Engineer: This site mixes greasy side chains with charged groups and exposed backbone, so a binder has to cover nonpolar surface while compensating any polar group it takes away from water. The target is a lambda phage tail tube protein N-terminal domain-containing protein from Aeromonas, possibly a single domain of it, and the binder is a helical miniprotein of 64 residues.

The target sequence is: MTIEGTKPVKGAGTQLYMAAEVGEAKPNPATEGTVIRLADIKELTPPEMTAEEVEESYLDSDNPEWKEKEAGQIDPGQLSLTLAWKPADTTQRLLCNQLGQERRWFFIKYPNGAWDGFYGFVSSVGKSVQAKETITRSVKISLSGRQSPAESDWNPNA

The starting binder is: NYNEELLREVAEDKLRRAGRSREEVEREVERLAREFRRQAREEGPRAENTIVLRILIRLAASLQ

Here is the predicted structure of the unmutated complex.
Amino acid sequence: MTIEGTKPVKGAGTQLYMAAEVGEAKPNPATEGTVIRLADIKELTPPEMTAEEVEESYLDSDNPEWKEKEAGQIDPGQLSLTLAWKPADTTQRLLCNQLGQERRWFFIKYPNGAWDGFYGFVSSVGKSVQAKETITRSVKISLSGRQSPAESDWNPNA
Amino acid sequence: NYNEELLREVAEDKLRRAGRSREEVEREVERLAREFRRQAREEGPRAENTIVLRILIRLAASLQ
């Protein structure tokens, strides 16, 4: 399957998957029997990755009115998910049961067949109840280290 | 045991949705619960979360 990158992609049909094993060893989510499908995603907020700014100041700099800065470590941020609450479907409980557990791989499969890989742990679970909306589950996954977005050279479909 | 109960509920749901009879669901869920207890004895209680997922991934693959 080749990822088609020239057309916009609608979000309907986006799927959440999880690896069983903890740790940095990444399974291939496209291979049968390596991951479990947890939910269809109603809303996804991808992480905002941020580099730390390290200020450097020297009394003898050529331009002392201007701060000098260097890049520090990259914080991969967190992933926010909204899932439609389906009380008869027990699979969402597997995701909620991960609250505070060890880091593992999570995968997002988009309708066009592209995959994102996120390494982290579930740091927040909740519900959202609004009178005119379906009840949803809210989940945040705090990310650790280098991630595997669909634009990377990682390709589980190969 | 909470993790065993979670395993049973999710496995029952997956087997029912795959069209298995009530008798098949009961037998298979009990078989999976025994496998959970065996692995938990070998790997310890900290591994129970991982064991649940491992068993359910294998179940899902067998149901295609």

Analyst: All the structures here are computed, so every binding outcome is a prediction rather than a measurement. At the start, the binder's first helix lies against target Thr90, Arg93, Leu94 and Asn97. Its third helix crosses a patch that includes target Met18, Ala20, Glu21 and Ile36. Each trial makes a swap in the best design so far, called the reference, and is judged against it.

Engineer: What does Arg54→Val do on the binder's third helix?

Analyst: It scores below the starting design. Arg54 forms a salt bridge with target Glu21, which a short, uncharged valine cannot make. That loss is a plausible cause, although the variant has no reliable placement on the target to inspect.

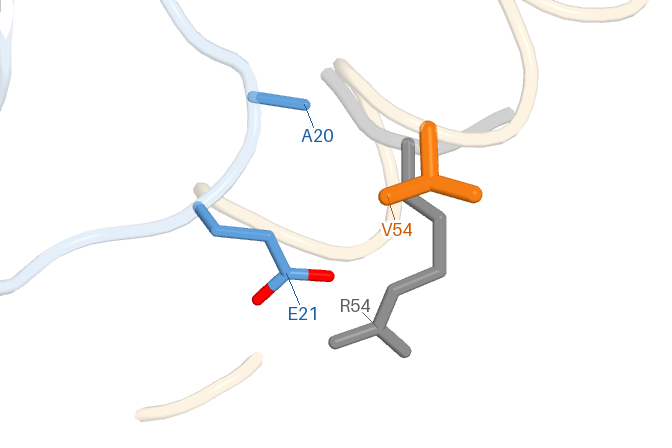
Binder Arg54→Val beside target Ala20 and Glu21, with the old side chain gray, the new one orange and target residues blue. In every panel, a dashed line is a polar contact in that particular model; some don't hold up in repeat predictions, and the text doesn't count them.

Engineer: And next door in the binder, Leu53→Met?

Analyst: That design is far less likely to bind, by the model. Leu53 rests against target Met18, Ala20 and Leu94. Methionine is also nonpolar, but longer and more flexible, so its shape may be the trouble. The modelled arrangement is too uncertain to show new contacts.

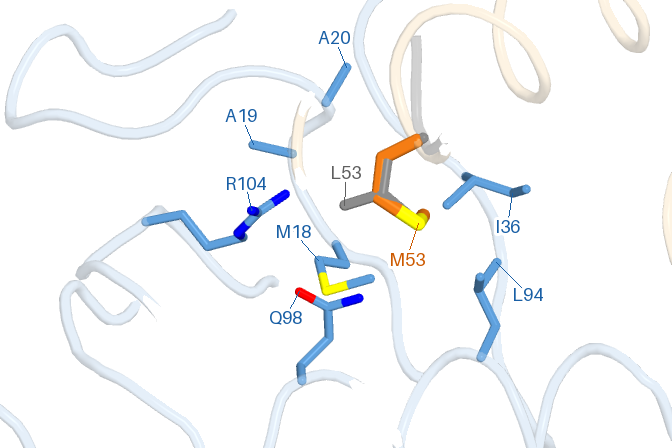
Binder Leu53→Met among target residues including Met18, Ala20, Ile36 and Leu94.

Engineer: How does Ile57→Ala fare, a turn farther along that helix?

Analyst: It scores above the start and becomes the reference. Isoleucine touches target Ala20 and the stretch from Gly33 to Ile36, while alanine sits mainly on Gly33. Binder Asp13 now meets target Thr90, and binder Ala61 meets target Glu32, though binder Asn3 and Asn49 lose hydrogen bonds to target Asn97. The smaller side chain may let the helices settle more comfortably.

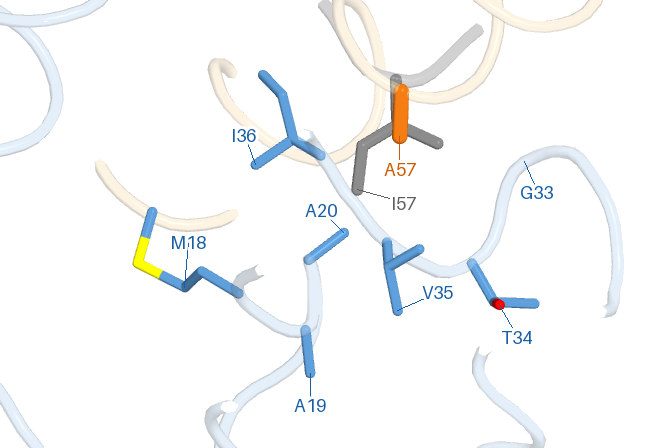
Binder Ile57→Ala with target Ala20, Gly33, Thr34, Val35 and Ile36.

Engineer: With Ala57 in place, what comes of Leu53→Met?

Analyst: It is predicted to destabilize the complex. Methionine keeps leucine's contacts with target Met18, Ala20 and Ile36, but leaves Leu94 and reaches Gln98 and Arg104. A long nonpolar chain may be poorly accommodated beside those polar groups.

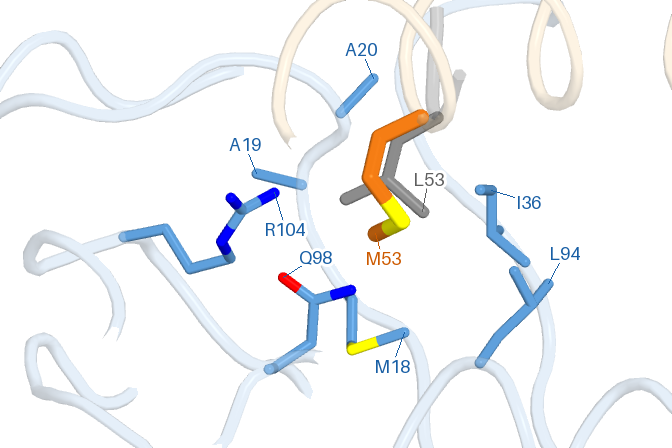
Binder Leu53→Met with target Met18, Ala20, Ile36, Leu94, Gln98 and Arg104.

Engineer: What about Thr50→Tyr, earlier in the binder's third helix?

Analyst: This trial scores far below the reference. Thr50 lies against target Glu21 and hydrogen-bonds to target Arg104. With tyrosine, no trustworthy binding geometry emerges. Its hydroxyl sits at the end of a large ring, which probably cannot fit where threonine does.

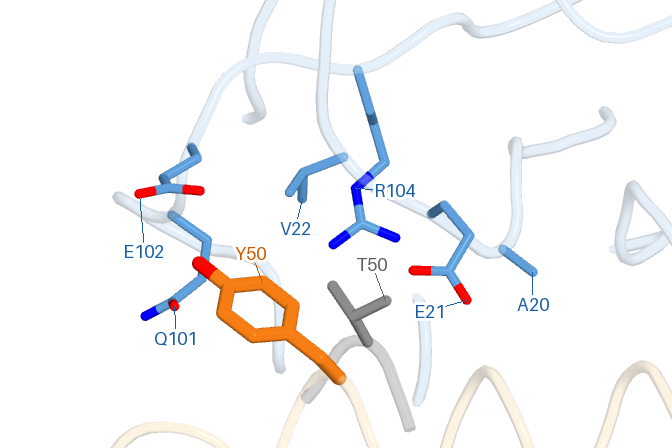
Binder Thr50→Tyr near target Glu21, Val22, Gln101 and Arg104.

Engineer: Over on the binder's first helix, what does Tyr2→Phe change?

Analyst: The two score about level, so the reference stays. Tyrosine only grazes target Asn97, whereas phenylalanine makes fuller contact with it. Neither that contact nor the missing hydroxyl appears to matter much.

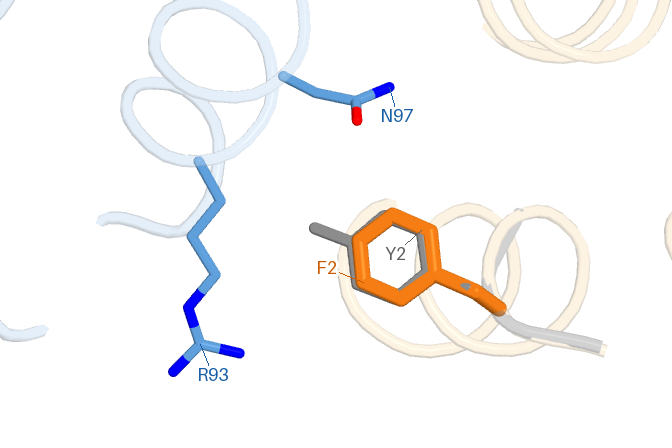
Binder Tyr2→Phe beside target Arg93 and Asn97.

Engineer: Suppose the binder takes Leu53→Phe.

Analyst: The swap is predicted to destabilize the complex severely. Leucine fits among target Met18, Ala20, Ile36 and Leu94, but the phenylalanine variant cannot be placed with confidence. Taken with methionine, this suggests limited room, where being hydrophobic is not enough.

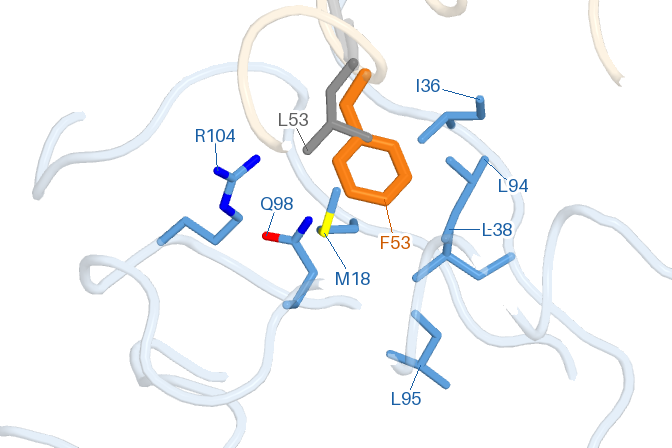
Binder Leu53→Phe among target residues including Met18, Ile36, Leu38, Leu94 and Leu95.

Engineer: How does the binder respond to Arg54→Tyr?

Analyst: By the model, it becomes much less likely to bind. The salt bridge to target Glu21 disappears, and tyrosine merely brushes that residue and target Ala20. Binder Thr50 also loses contact with Glu21. A neutral ring seems a poor substitute for a positive charge here.

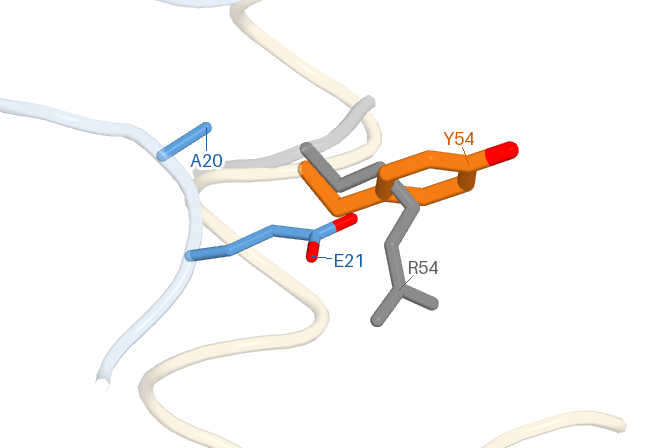
Binder Arg54→Tyr beside target Ala20 and Glu21.

Engineer: What happens with Leu53→Thr in the binder?

Analyst: It is predicted to stabilize the complex, and the reference now carries Thr53 with Ala57. Threonine gives up target Leu94 but keeps Met18, Ala20 and Ile36. It also contacts target Arg104, hydrogen-bonding both to that residue and to the Ala20 backbone. The likely advantage is a compact side chain with a methyl for the nonpolar surface and a hydroxyl for its polar neighbours.

Binder Thr50 rearranges too. It trades its packing against target Glu21 and its bond to Arg104 for hydrogen bonds to Glu21 and the target Val22 backbone, and it leans on Val22. Binder Val10 loses touch with target Leu94.

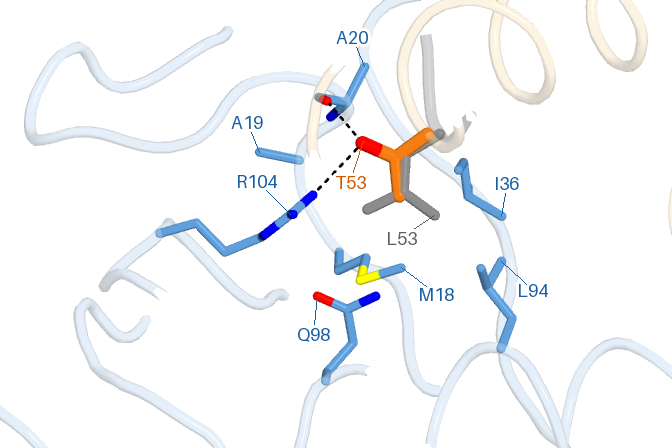
Binder Leu53→Thr with target Met18, Ala20, Ile36, Leu94 and Arg104.

Engineer: From that reference, what does Ala57→Gln do?

Analyst: It scores far lower. Alanine in this reference nestles against target Gly33 and Ile36. Glutamine brings a longer, polar side chain that may crowd the spot, though the predicted complex is too uncertain to confirm that.

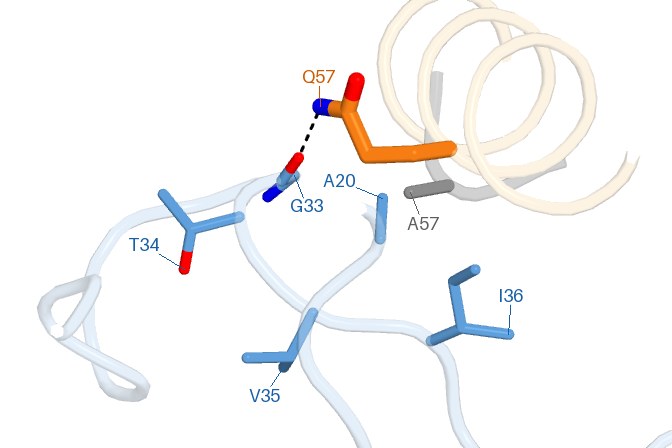
Binder Ala57→Gln near target Ala20 and the stretch from Gly33 to Ile36.

Engineer: And Arg54→Gly in the binder?

Analyst: Binding is far less likely, by the model. Arginine both lies along target Glu21 and pairs with its charge, while glycine hardly reaches Glu21 or Ala20. Binder Thr50 falls back to packing against Glu21, losing its hydrogen bonds and its contact with target Val22. Glycine's flexibility may also weaken the helix.

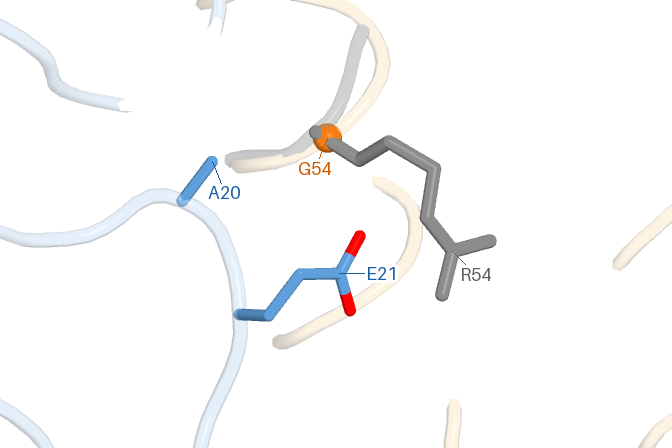
Binder Arg54→Gly beside target Ala20 and Glu21.

Engineer: How does Arg54→Phe compare with the reference?

Analyst: It scores below it. Phenylalanine still rests on target Glu21 but offers no salt bridge, and binder Thr50 loses its hydrogen bonds to Glu21 and the target Val22 backbone. Covering the glutamate apparently does not replace pairing with it.

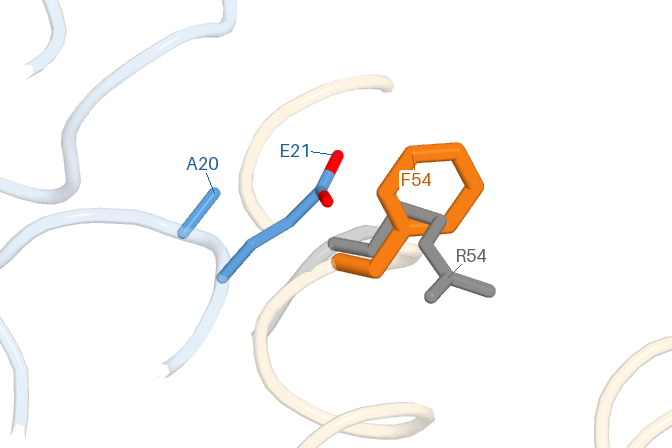
Binder Arg54→Phe with target Ala20 and Glu21.

Engineer: Back on the binder's first helix, what about Tyr2→His?

Analyst: The model finds it about as likely to bind, and Tyr2 stays. Tyrosine skims target Arg93 and Asn97, while histidine hydrogen-bonds to Asn97. At the edge of an interface, such a bond may be worth little more than the bond to water it replaces.

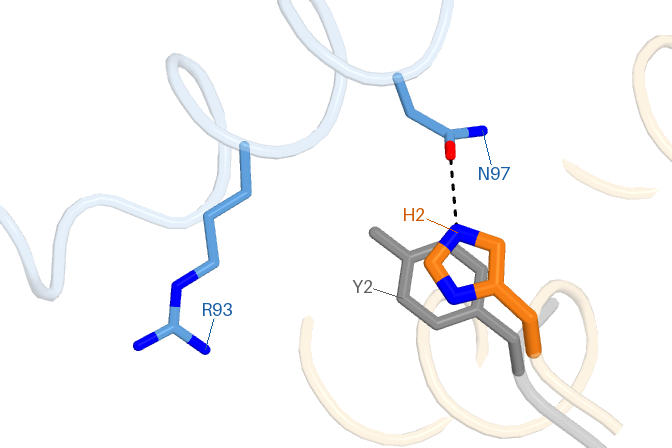
Binder Tyr2→His beside target Arg93 and Asn97.

Engineer: What follows from Val10→Ala on the same helix?

Analyst: The predicted effect is to destabilize the complex. Either side chain touches target Thr90, but with alanine, binder Asp13 loses its hydrogen bond and packing there. Asp13 also leaves the like-charged target Asp89, and binder Thr50 gains contact with target Glu21, evidently without making up the difference. Valine's bulk may help hold the first helix in position.

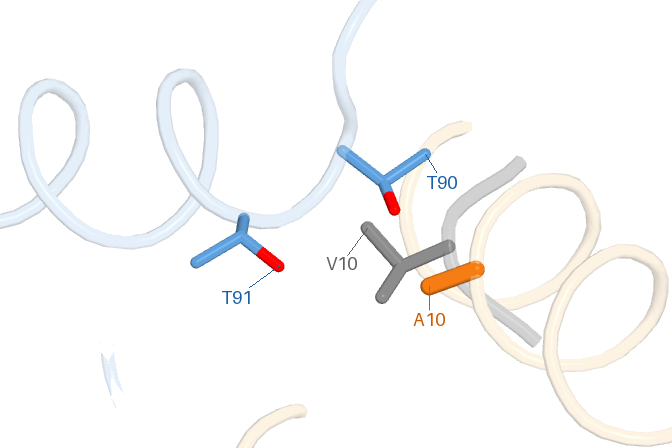
Binder Val10→Ala near target Thr90 and Thr91.

Engineer: And Ala61→Val, toward the end of the binder's third helix?

Analyst: It scores roughly even with the reference and is not carried forward. Both residues contact target Glu32, while binder Thr53 loses its packing against target Arg104. The extra methyl groups seem tolerated but find no new partner.

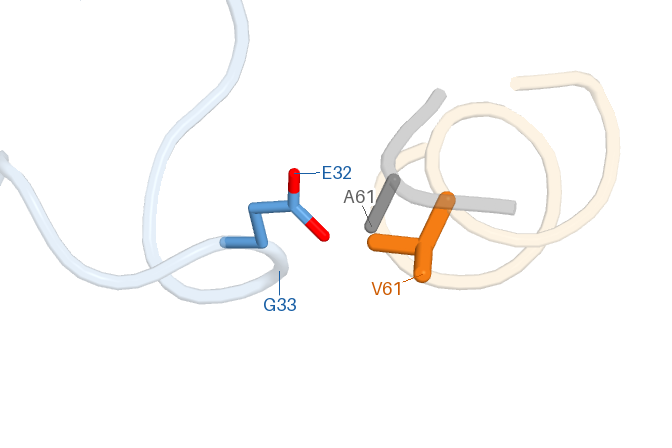
Binder Ala61→Val beside target Glu32 and Gly33.

Engineer: What does the binder swap Thr50→Ile give?

Analyst: A design less likely to bind, by the model. Isoleucine keeps contact with target Val22, but has no hydroxyl to bond with that residue's backbone or with target Glu21. Packing is also lost between binder Thr53 and target Met18 and Arg104, and between binder Arg54 and Glu21. Alongside the tyrosine result, this suggests a need for both small size and a hydroxyl.

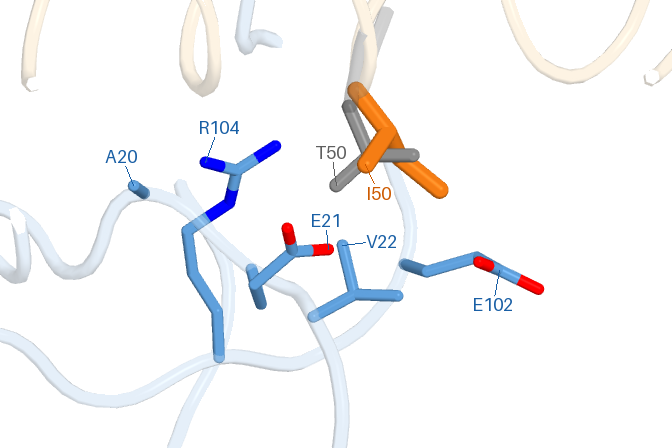
Binder Thr50→Ile near target Ala20, Glu21, Val22 and Arg104.

Engineer: How does Arg54→Tyr fare now that the binder has Thr53?

Analyst: It scores far below this reference too. Tyrosine now lies against target Glu21, but the salt bridge is gone, as are binder Thr50's hydrogen bonds. Binder Ala57 gains contact with target Ala20, and binder Asp13 moves away from target Asp89. Lost charge pairing fits every swap at position 54, though the contacts do not explain why tyrosine costs more than phenylalanine.

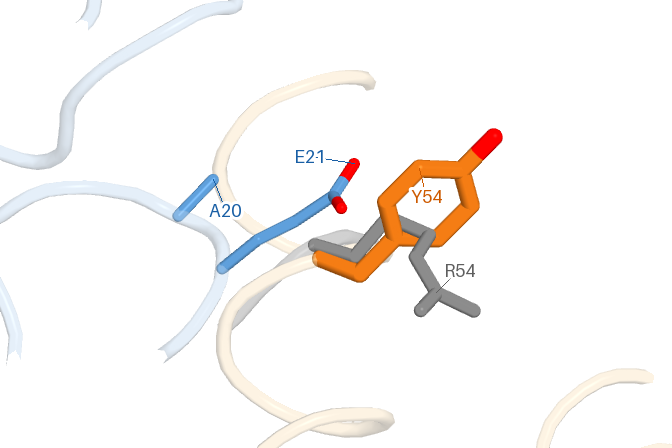
Binder Arg54→Tyr with target Ala20 and Glu21.

Engineer: What is the effect of Ala57→Leu in the binder?

Analyst: It is predicted to destabilize the complex greatly. Leucine adds target Ala20, Thr34 and Val35 to alanine's Gly33 and Ile36, matching the original isoleucine's footprint. Binder Asn49 regains its bond to the target Asn97 backbone. However, binder Thr50 loses its hydrogen bonds and its contact with target Val22, resting on Glu21 instead. Bulk at position 57 may shift the helix away from better interactions elsewhere.

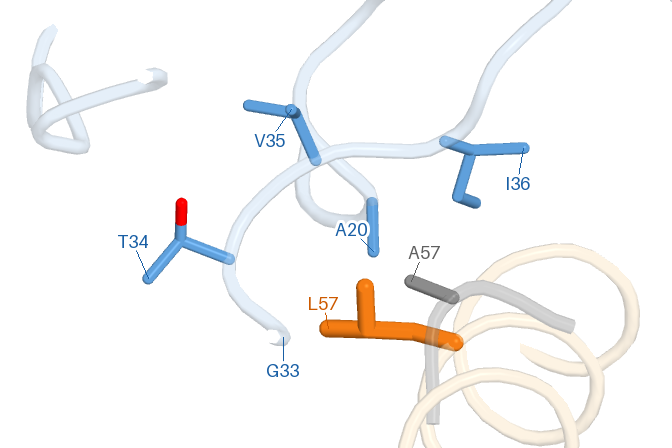
Binder Ala57→Leu with target Ala20, Gly33, Thr34, Val35 and Ile36.

Engineer: And Ala60→Ile, also on the binder's third helix?

Analyst: This scores above the reference and replaces it. Alanine has no consistent contact with the target, and isoleucine only just reaches target Ile36, while binder Thr53 loses contact with target Met18. A little extra nonpolar cover may help, but the contacts do not really explain the gain.

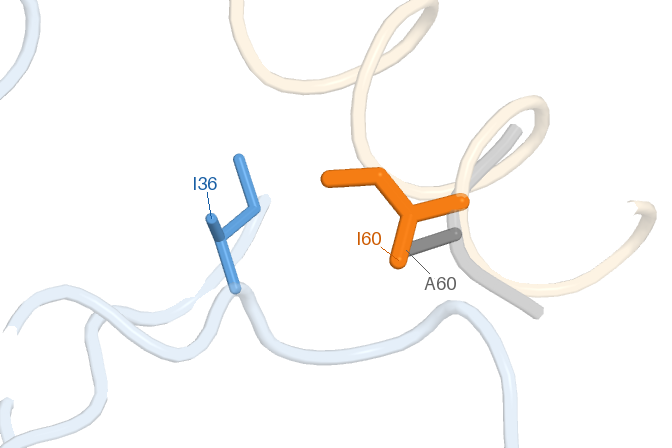
Binder Ala60→Ile beside target Ile36.

Engineer: Which design comes out best overall?

Analyst: The one carrying Ile57→Ala, Leu53→Thr and Ala60→Ile. It scores far above the start, and its interface is predicted with confidence.

Its sequence is: NYNEELLREVAEDKLRRAGRSREEVEREVERLAREFRRQAREEGPRAENTIVTRILARLIASLQ

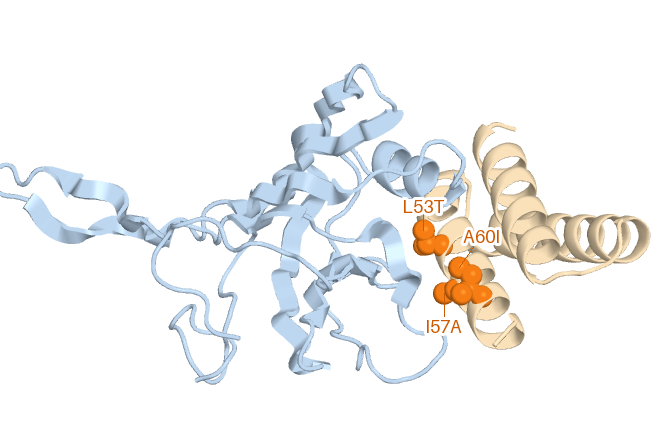
The whole final complex, with the target pale blue, the binder pale orange and side chains that differ from the start as orange spheres.

Engineer: So what does this target want from a binder?

Analyst: The predictions favor a third helix with compact side chains and well-matched polar groups. Binder Thr50 bonds to target Glu21 and the Val22 backbone, and binder Thr53 to the target Ala20 backbone and Arg104. Binder Arg54 supplies the positive charge for Glu21, and binder Ala57 fits against target Gly33 and Ile36. Isoleucine is preferred to alanine at binder position 60, for unclear reasons.

On the first helix, valine is favored over alanine at position 10, where it joins binder Asp13 against target Thr90. In the final model, binder Leu6 and Leu56 cover target Leu94, and binder Glu9, Lys14 and Arg17 pair with target Arg93, Thr91 and the Ala88 backbone, respectively, though no swap tests these. The swaps at binder positions 2 and 61 make little difference.

The predictions argue against long or bulky side chains at binder positions 53 and 57, a ring or a purely nonpolar residue at 50, and giving up the charge at 54.